The target was a bacterial peptide-methionine (S)-S-oxide reductase.

Target sequence: MQRIGFGGSCYWCTEAIFRSLVGVEKVEQGWIQAKQLGDFAEGVIVAFDESKISLQSLIEIHLHTHSATSEHALREKYRSAVYILDGHQRLQAQESLALLQGDFEQPLVTQVLDFKDFKLSKPEYQDYYFSDPDKPFCVNVITPKLRALMDKFDNKLTNEAKSVITKQS

Starting minibinder sequence: QSPEFLAIRARVLEKAKKLIERNDSPELRFLYFEYESGEITADQLLKLVEVVIKGEQAYRARQ

Computed backbone of the complex, before any changes:
């Protein structure tokens, strides 16, 4: 069981993506601070079973499910990052980004950052999608993103997640 | 693109911005970020903002 942080999109969208994956045991949604930076950004802490899903697969899925090549003024809030907890994860993340750059025509803006602190978002925001997928933001914004996830990474999603996603029509 | 087309696009964007300001929420602020990052167009932004606002009204009415 490992833990790792991800940022790059709204934390409701990011939470739903990782919560859908086989081998992901827990997703905590909130605000992450890196040692290199002072400001907190939206993100998630993912607990995963490396025997069921690799760190490289988690990074691959993350890069294909947010605007990983877009530089933007609001990137301070939606910082594109993998937040590592140790040197082994740092090497894996750096190697994964180098390998996965080939999937993208533009340079990846995703950074490998050292985790420093995490603040959980409001209790009513946790499990935002799967607790009530009928909310308008879920129906109109998150479900389309999860369908794209399912189209590209079908064998990485749990049957339970696929059932919820397809019911949203 | 013609000056008329660009003027229409500018009005669409201004309408979306006003709706976001009047209805301020984390949901709508994120949609604006998607527009600014190039993931959606000004037309798509306005459509999604309107659908989310209208959907929230209908969703609350059912509760």
């Amino acid at each position: 069981m490992q833990r790792i942080g991800f940022g790059g999109s709204c934390y409701w969208c990011t939470e739903a993506i990782f919560r859908s994956l086989v081998g992901v045991e827990k997703v905590e949604q909130g605000w992450i601070q890196a040692k290199q930076l002072g400001d907190f950004a939206e993100g998630v802490i993912v607990a995963f079973d490396e025997s069921k899903i690799s760190l490289q697969s988690l990074i691959e899925i993350h890069l294909h499910t947010h605007s990983a090549t877009s530089e933007h003024a609001l990137r301070e809030k939606y910082r594109s990052a993998v937040y590592i907890l140790d040197g082994h994860q740092r090497l894996q993340a750096q190697e994964s980004l180098a390998l996965l750059q080939g999937d993208f025509e533009q340079p990846l803006v995703t950074q490998v950052l050292d985790f420093k602190d995490f603040k959980l978002s409001k209790p009513e925001y946790q499990d935002y999608y799967f607790s009530d997928p009928d909310k308008p933001f879920c129906v109109n914004v998150i479900t389309p993103k999860l369908r794209a996830l399912m189209d590209k990474f079908d064998n990485k999603l749990t049957n339970e997640a696929k059932s919820v996603i397809t019911k949203q029509s | 693109q013609s000056p008329e087309f660009l003027a229409i696009r500018a009005r669409v964007l201004e309408k979306a911005k006003k709706l976001i300001e009047r209805n301020d929420s984390p949901e709508l602020r994120f949609l604006y970020f998607e527009y600014e990052s190039g993931e959606i167009t000004a037309d798509q932004l306005l459509k999604l903002v309107e659908v989310v606002i209208k959907g929230e009204q209908a969703y609350r009415a059912r509760q």

Every structure and binding outcome here was predicted by computation, not measured.

The bottom line on the binder change Glu34Trp was that predicted binding stayed about the same. On the binder's second helix, Glu34 had formed a salt bridge with the target's Lys145, whereas tryptophan lay against that lysine and target Val141. The new packing may only have offset the lost charge pair, and the starting design remained the current lead.

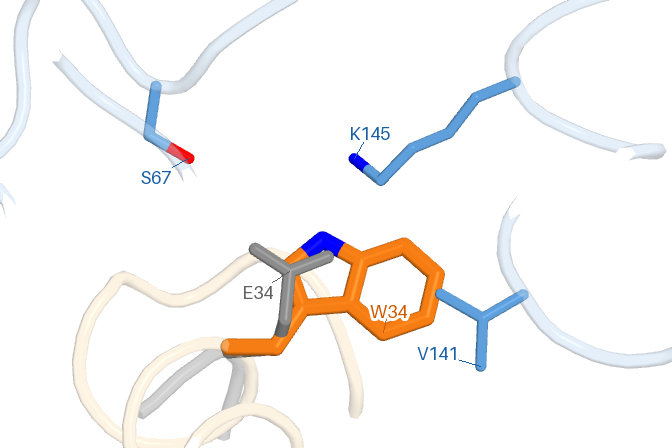
Glu34Trp beside target Val141 and Lys145, with the old side chain gray, the new one orange and target residues blue. Only one of the repeated predictions is pictured each time, with dashes for its possible hydrogen bonds; some don't hold up in repeat predictions, and the text doesn't count them.

In this binder, Glu36Ser did not appreciably alter modelled binding. Both side chains at this second-helix position touched the target's His72 and hydrogen-bonded to it, suggesting that glutamate's charge and length added little. The mutant was set aside.

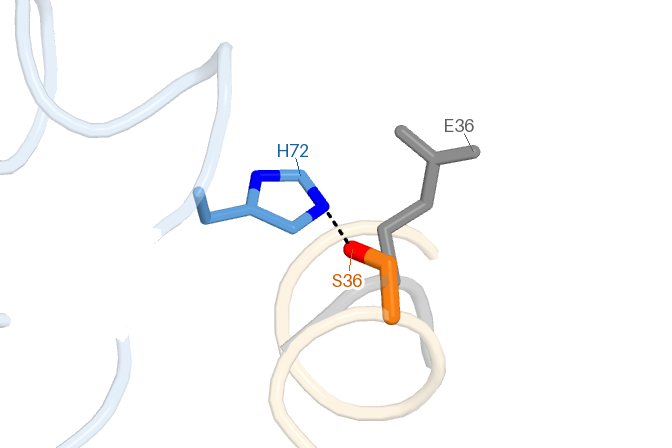
Glu36Ser next to target His72.

Predicted binding after Glu36Tyr was far better than that of the current lead. Tyrosine gave up the hydrogen bond to target His72 but stayed against it and reached target Leu74, while binder Ser37 picked up a hydrogen bond to His72. Covering the nonpolar leucine plausibly drove the gain, and this mutant became the current lead.

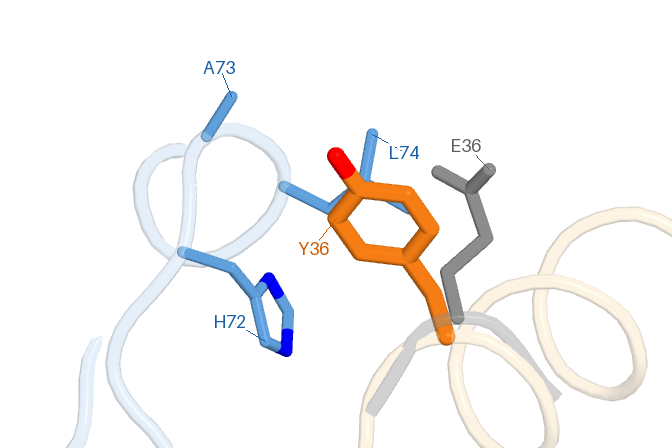
Glu36Tyr with target His72, Ala73 and Leu74.

Carrying Phe33Arg, the design was predicted to be a weaker binder than the current lead. Phe33, on the second helix, had rested against target His72, Leu74 and Tyr78. Arginine kept the last two and formed a salt bridge with target Glu42, but binder Phe30 lost touch with target Ser9 and Cys13. A positive charge may have been unwelcome so near the target's Lys77, and the change was dropped.

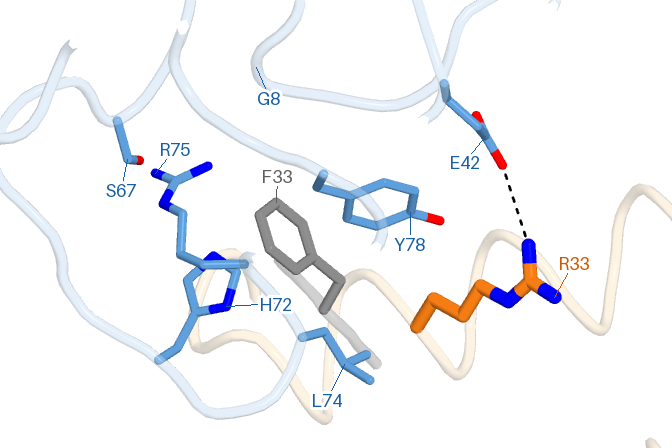
Phe33Arg among target Glu42, His72, Leu74 and Tyr78.

With Phe33Asp included, the binder was expected to outbind the current lead. Aspartate retained the contacts with target Leu74 and Tyr78, adding a hydrogen bond to that tyrosine and a salt bridge to target Lys77. Binder Leu31, Tyr36 and Ser37 gained packing against target Phe137, Ala73 and His72, respectively. As in the arginine mutant, binder Arg29 no longer sat close to the like-charged Lys77 and Phe30 shed the same contacts, so aspartate's own polar bonds seemed the likelier difference. The change was carried forward.

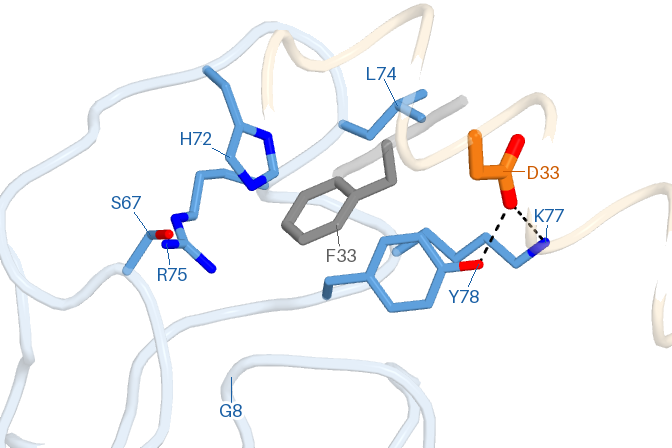
Phe33Asp among target Leu74, Lys77 and Tyr78.

The verdict on Asp33Leu was poorer predicted binding. Leucine still met target Leu74 and Tyr78 and also reached Ser9, but could form neither the salt bridge nor the hydrogen bond. A new backbone hydrogen bond between binder Ser37 and target Ser70 apparently did not compensate. This supported a preference for polar pairing here, and Asp33 stayed.

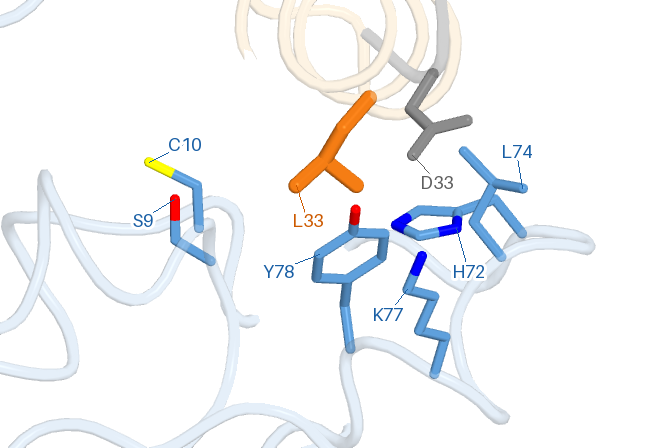
Asp33Leu with target Ser9, Leu74, Lys77 and Tyr78.

In this binder, Glu27Val sharply reduced computed binding. Early in the second helix, Glu27 had lain against target Trp12 and Phe137 while hydrogen-bonding to target Tyr128. Valine touched both rings but had no group to accept the bond, and binder Leu31 lost contact with Phe137. The missing bond was a likely cause, and glutamate was retained.

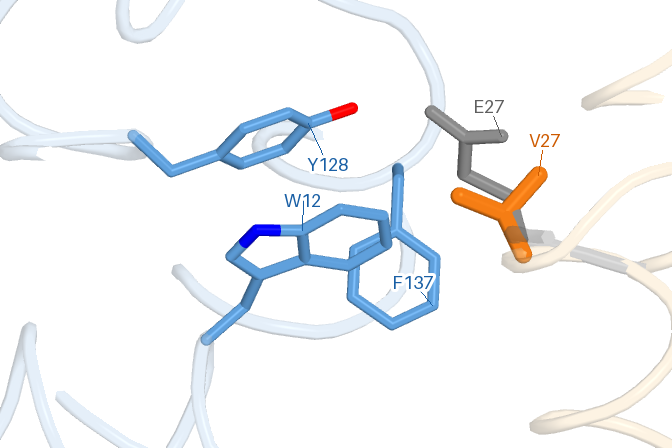
Glu27Val beside target Trp12, Tyr128 and Phe137.

Modelled binding after Glu34Phe was better than that of the current lead. Phenylalanine exchanged the salt bridge with target Lys145 for packing against target Cys10 and Val141. Binder Phe30 also gained contact with target Tyr11, Trp12 and Glu42, though binder Glu39 lost its hydrogen bond to target Ser67. Tryptophan, tried in the starting design, had not engaged Cys10, so the smaller ring perhaps fitted more closely. This mutant became the current lead.

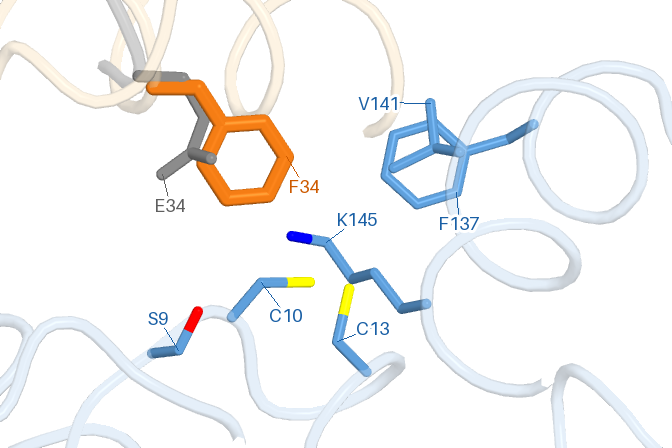
Glu34Phe with target Cys10, Val141 and Lys145.

Carrying Val52Leu, the design was predicted to bind much like the current lead. On the third helix, valine had touched only target Pro136, while the longer leucine also reached Phe137 and Asn140. However, binder Leu31 and Glu56 lost their respective contacts with Phe137 and Pro136, so packing seemed merely redistributed. Val52 stayed.

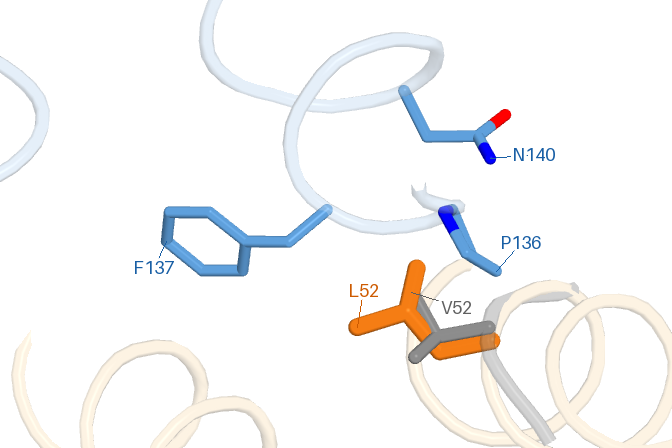
Val52Leu near target Pro136, Phe137 and Asn140.

With Glu27Met included, the binder was expected to underperform the current lead by a wide margin. Methionine preserved the packing against target Trp12 and Phe137 but lacked the hydrogen bond to Tyr128. Since it is flexible and similar in length to glutamate, the result pointed to the carboxylate as the important feature. The change was rejected.

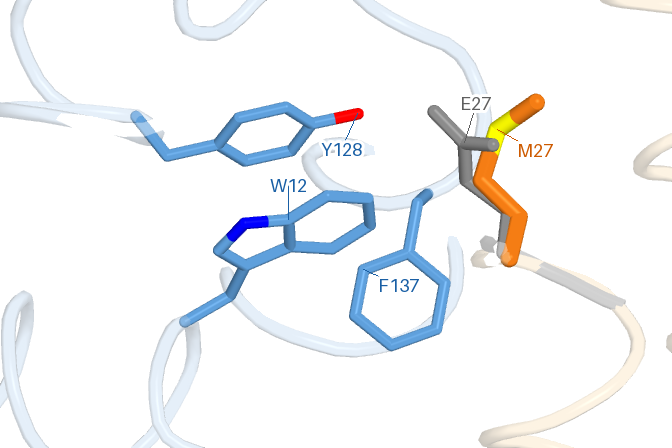
Glu27Met beside target Trp12, Tyr128 and Phe137.

For Tyr36Gln, the bottom line was essentially unaffected predicted binding. In the current lead, tyrosine touched target Ala73 and Leu74, and glutamine kept only Leu74. Neither glutamate nor serine had reached that leucine earlier, suggesting that the contact mattered more than an aromatic ring. Tyr36 was kept.

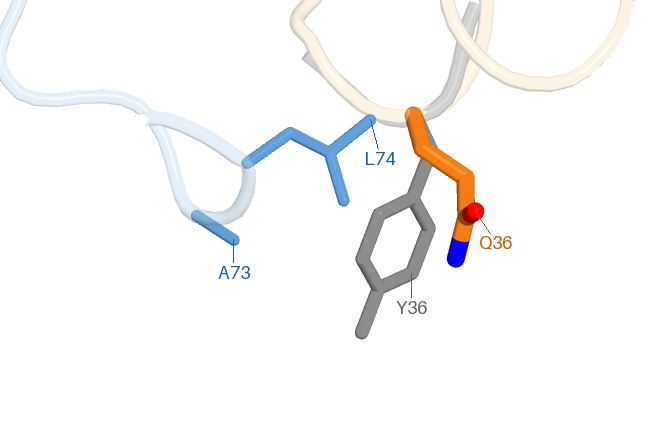
Tyr36Gln next to target Ala73 and Leu74.

In this binder, Phe34Ile greatly weakened modelled binding. Where the ring had met target Cys10 and Val141, isoleucine made no lasting contact, probably because its shorter, branched side chain could not span the gap. Binder Glu39, in the loop after the second helix, also traded a salt bridge with target Lys145 for a hydrogen bond to target Ser67. Phe34 remained.

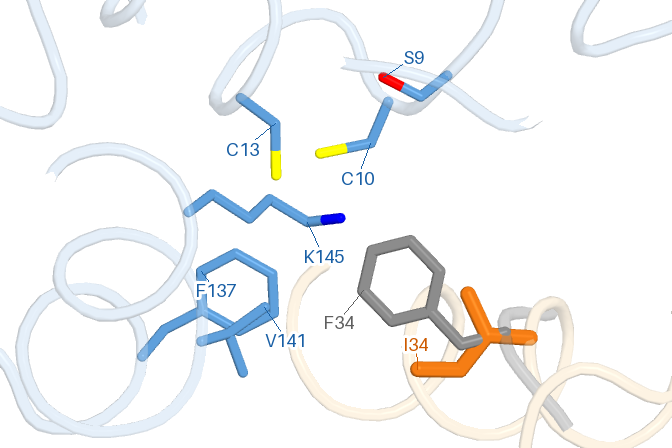
Phe34Ile with target Cys10, Val141 and Lys145.

Computed binding after Ser37Pro was far worse than that of the current lead. Both residues touched target His72, and binder Glu39 gained a hydrogen bond to target Ser67, so the contacts did not explain the loss. Proline lacks a backbone amide hydrogen and may have distorted the end of the second helix. Serine was retained.

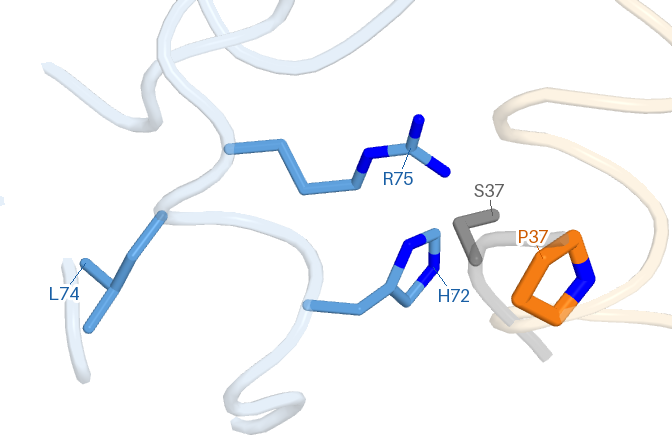
Ser37Pro near target His72, Leu74 and Arg75.

Carrying Leu31Val, the design was predicted to bind about as well as the current lead. Either side chain reached target Phe137 from the second helix. Binder Glu39 switched partners just as it had with Phe34Ile, which suggested that the switch alone had not caused that earlier loss. The change was not adopted.

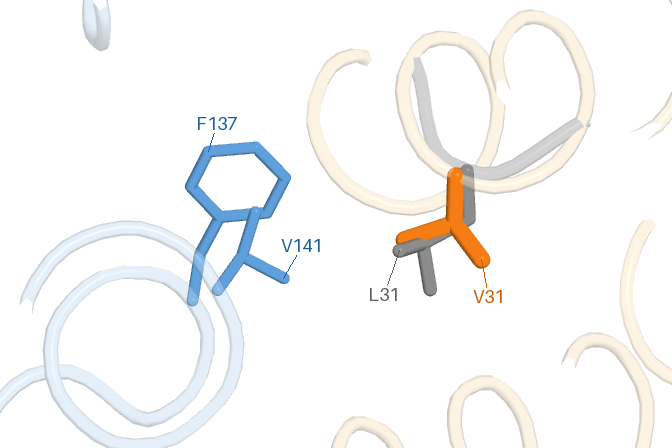
Leu31Val beside target Phe137 and Val141.

With Leu48Asn included, the binder was expected to fall short of the current lead. Leucine, on the third helix, had rested against target Asn140, whereas asparagine only grazed Asn140 and Val141. The smaller, polar side chain probably packed less well and may have suited the helix less. Leu48 stayed.

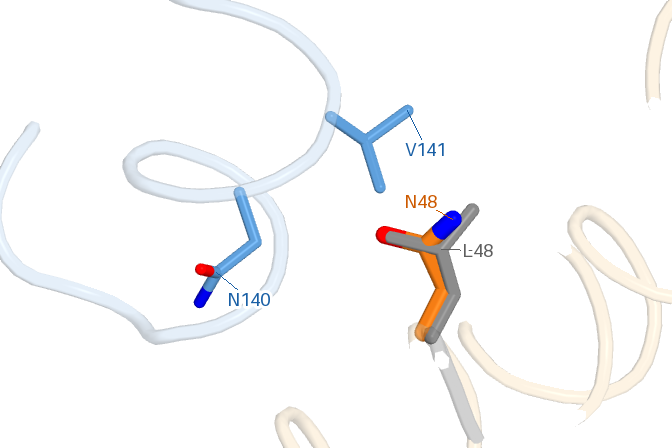
Leu48Asn near target Asn140 and Val141.

The verdict on Glu27Leu was much poorer predicted binding. The mutant could not be placed reliably on the target, so no new contacts could be read. Leucine's inability to replace glutamate's hydrogen bond to target Tyr128 was consistent with the valine and methionine results, and the change was discarded.

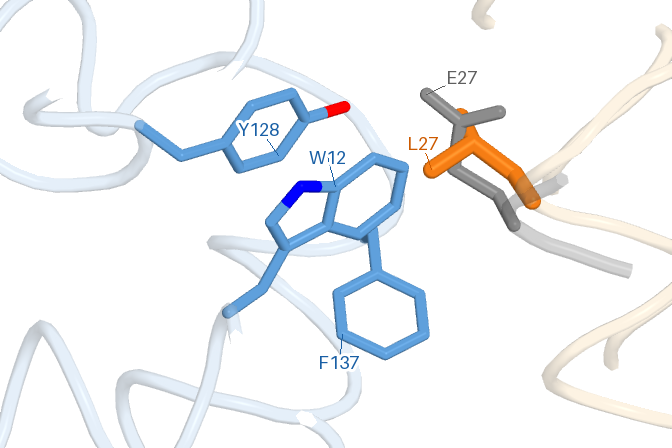
Glu27Leu with target Trp12, Tyr128 and Phe137.

Modelled binding after Glu56Tyr was on par with that of the current lead. At this third-helix position, tyrosine kept glutamate's contact with target Pro136 and added a hydrogen bond to target Tyr128. The contacts did not reveal why the extra bond brought no benefit, and Glu56 was kept.

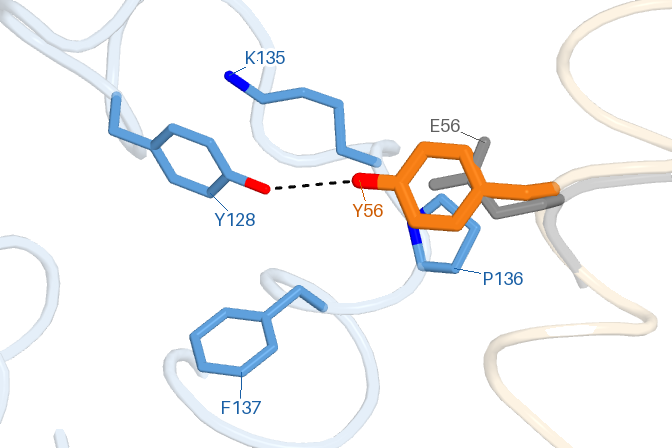
Glu56Tyr beside target Tyr128 and Pro136.

The best design overall carried Phe33Asp + Glu34Phe + Glu36Tyr. It was predicted to bind far better than the starting design, and its interface was modelled with confidence.

Final sequence: QSPEFLAIRARVLEKAKKLIERNDSPELRFLYDFYYSGEITADQLLKLVEVVIKGEQAYRARQ

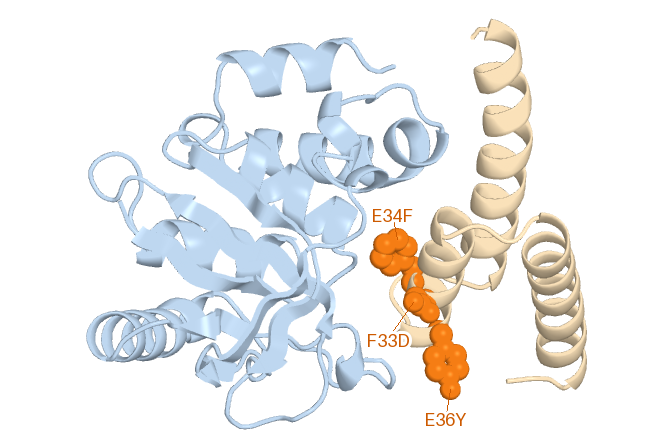
The final complex, with the target pale blue, the binder pale orange and side chains that differ from the start as orange spheres.

The predictions favored an interface carried mainly by the binder's second helix, with acidic side chains at two positions: Glu27 hydrogen-bonding to target Tyr128, and Asp33 pairing with target Lys77 and Tyr78. They also favored phenylalanine at binder position 34, against target Cys10 and Val141, and a side chain at 36 that reached target Leu74, whether tyrosine or glutamine. Binder Phe30 packed broadly around target Cys10 and Trp12 but was never varied. On the third helix, leucine was preferred to asparagine at 48, against target Asn140, while binder positions 31, 52 and 56 each tolerated the one alternative tried. The predictions argued against nonpolar replacements at 27, arginine or leucine at 33, isoleucine at 34 and proline at 37.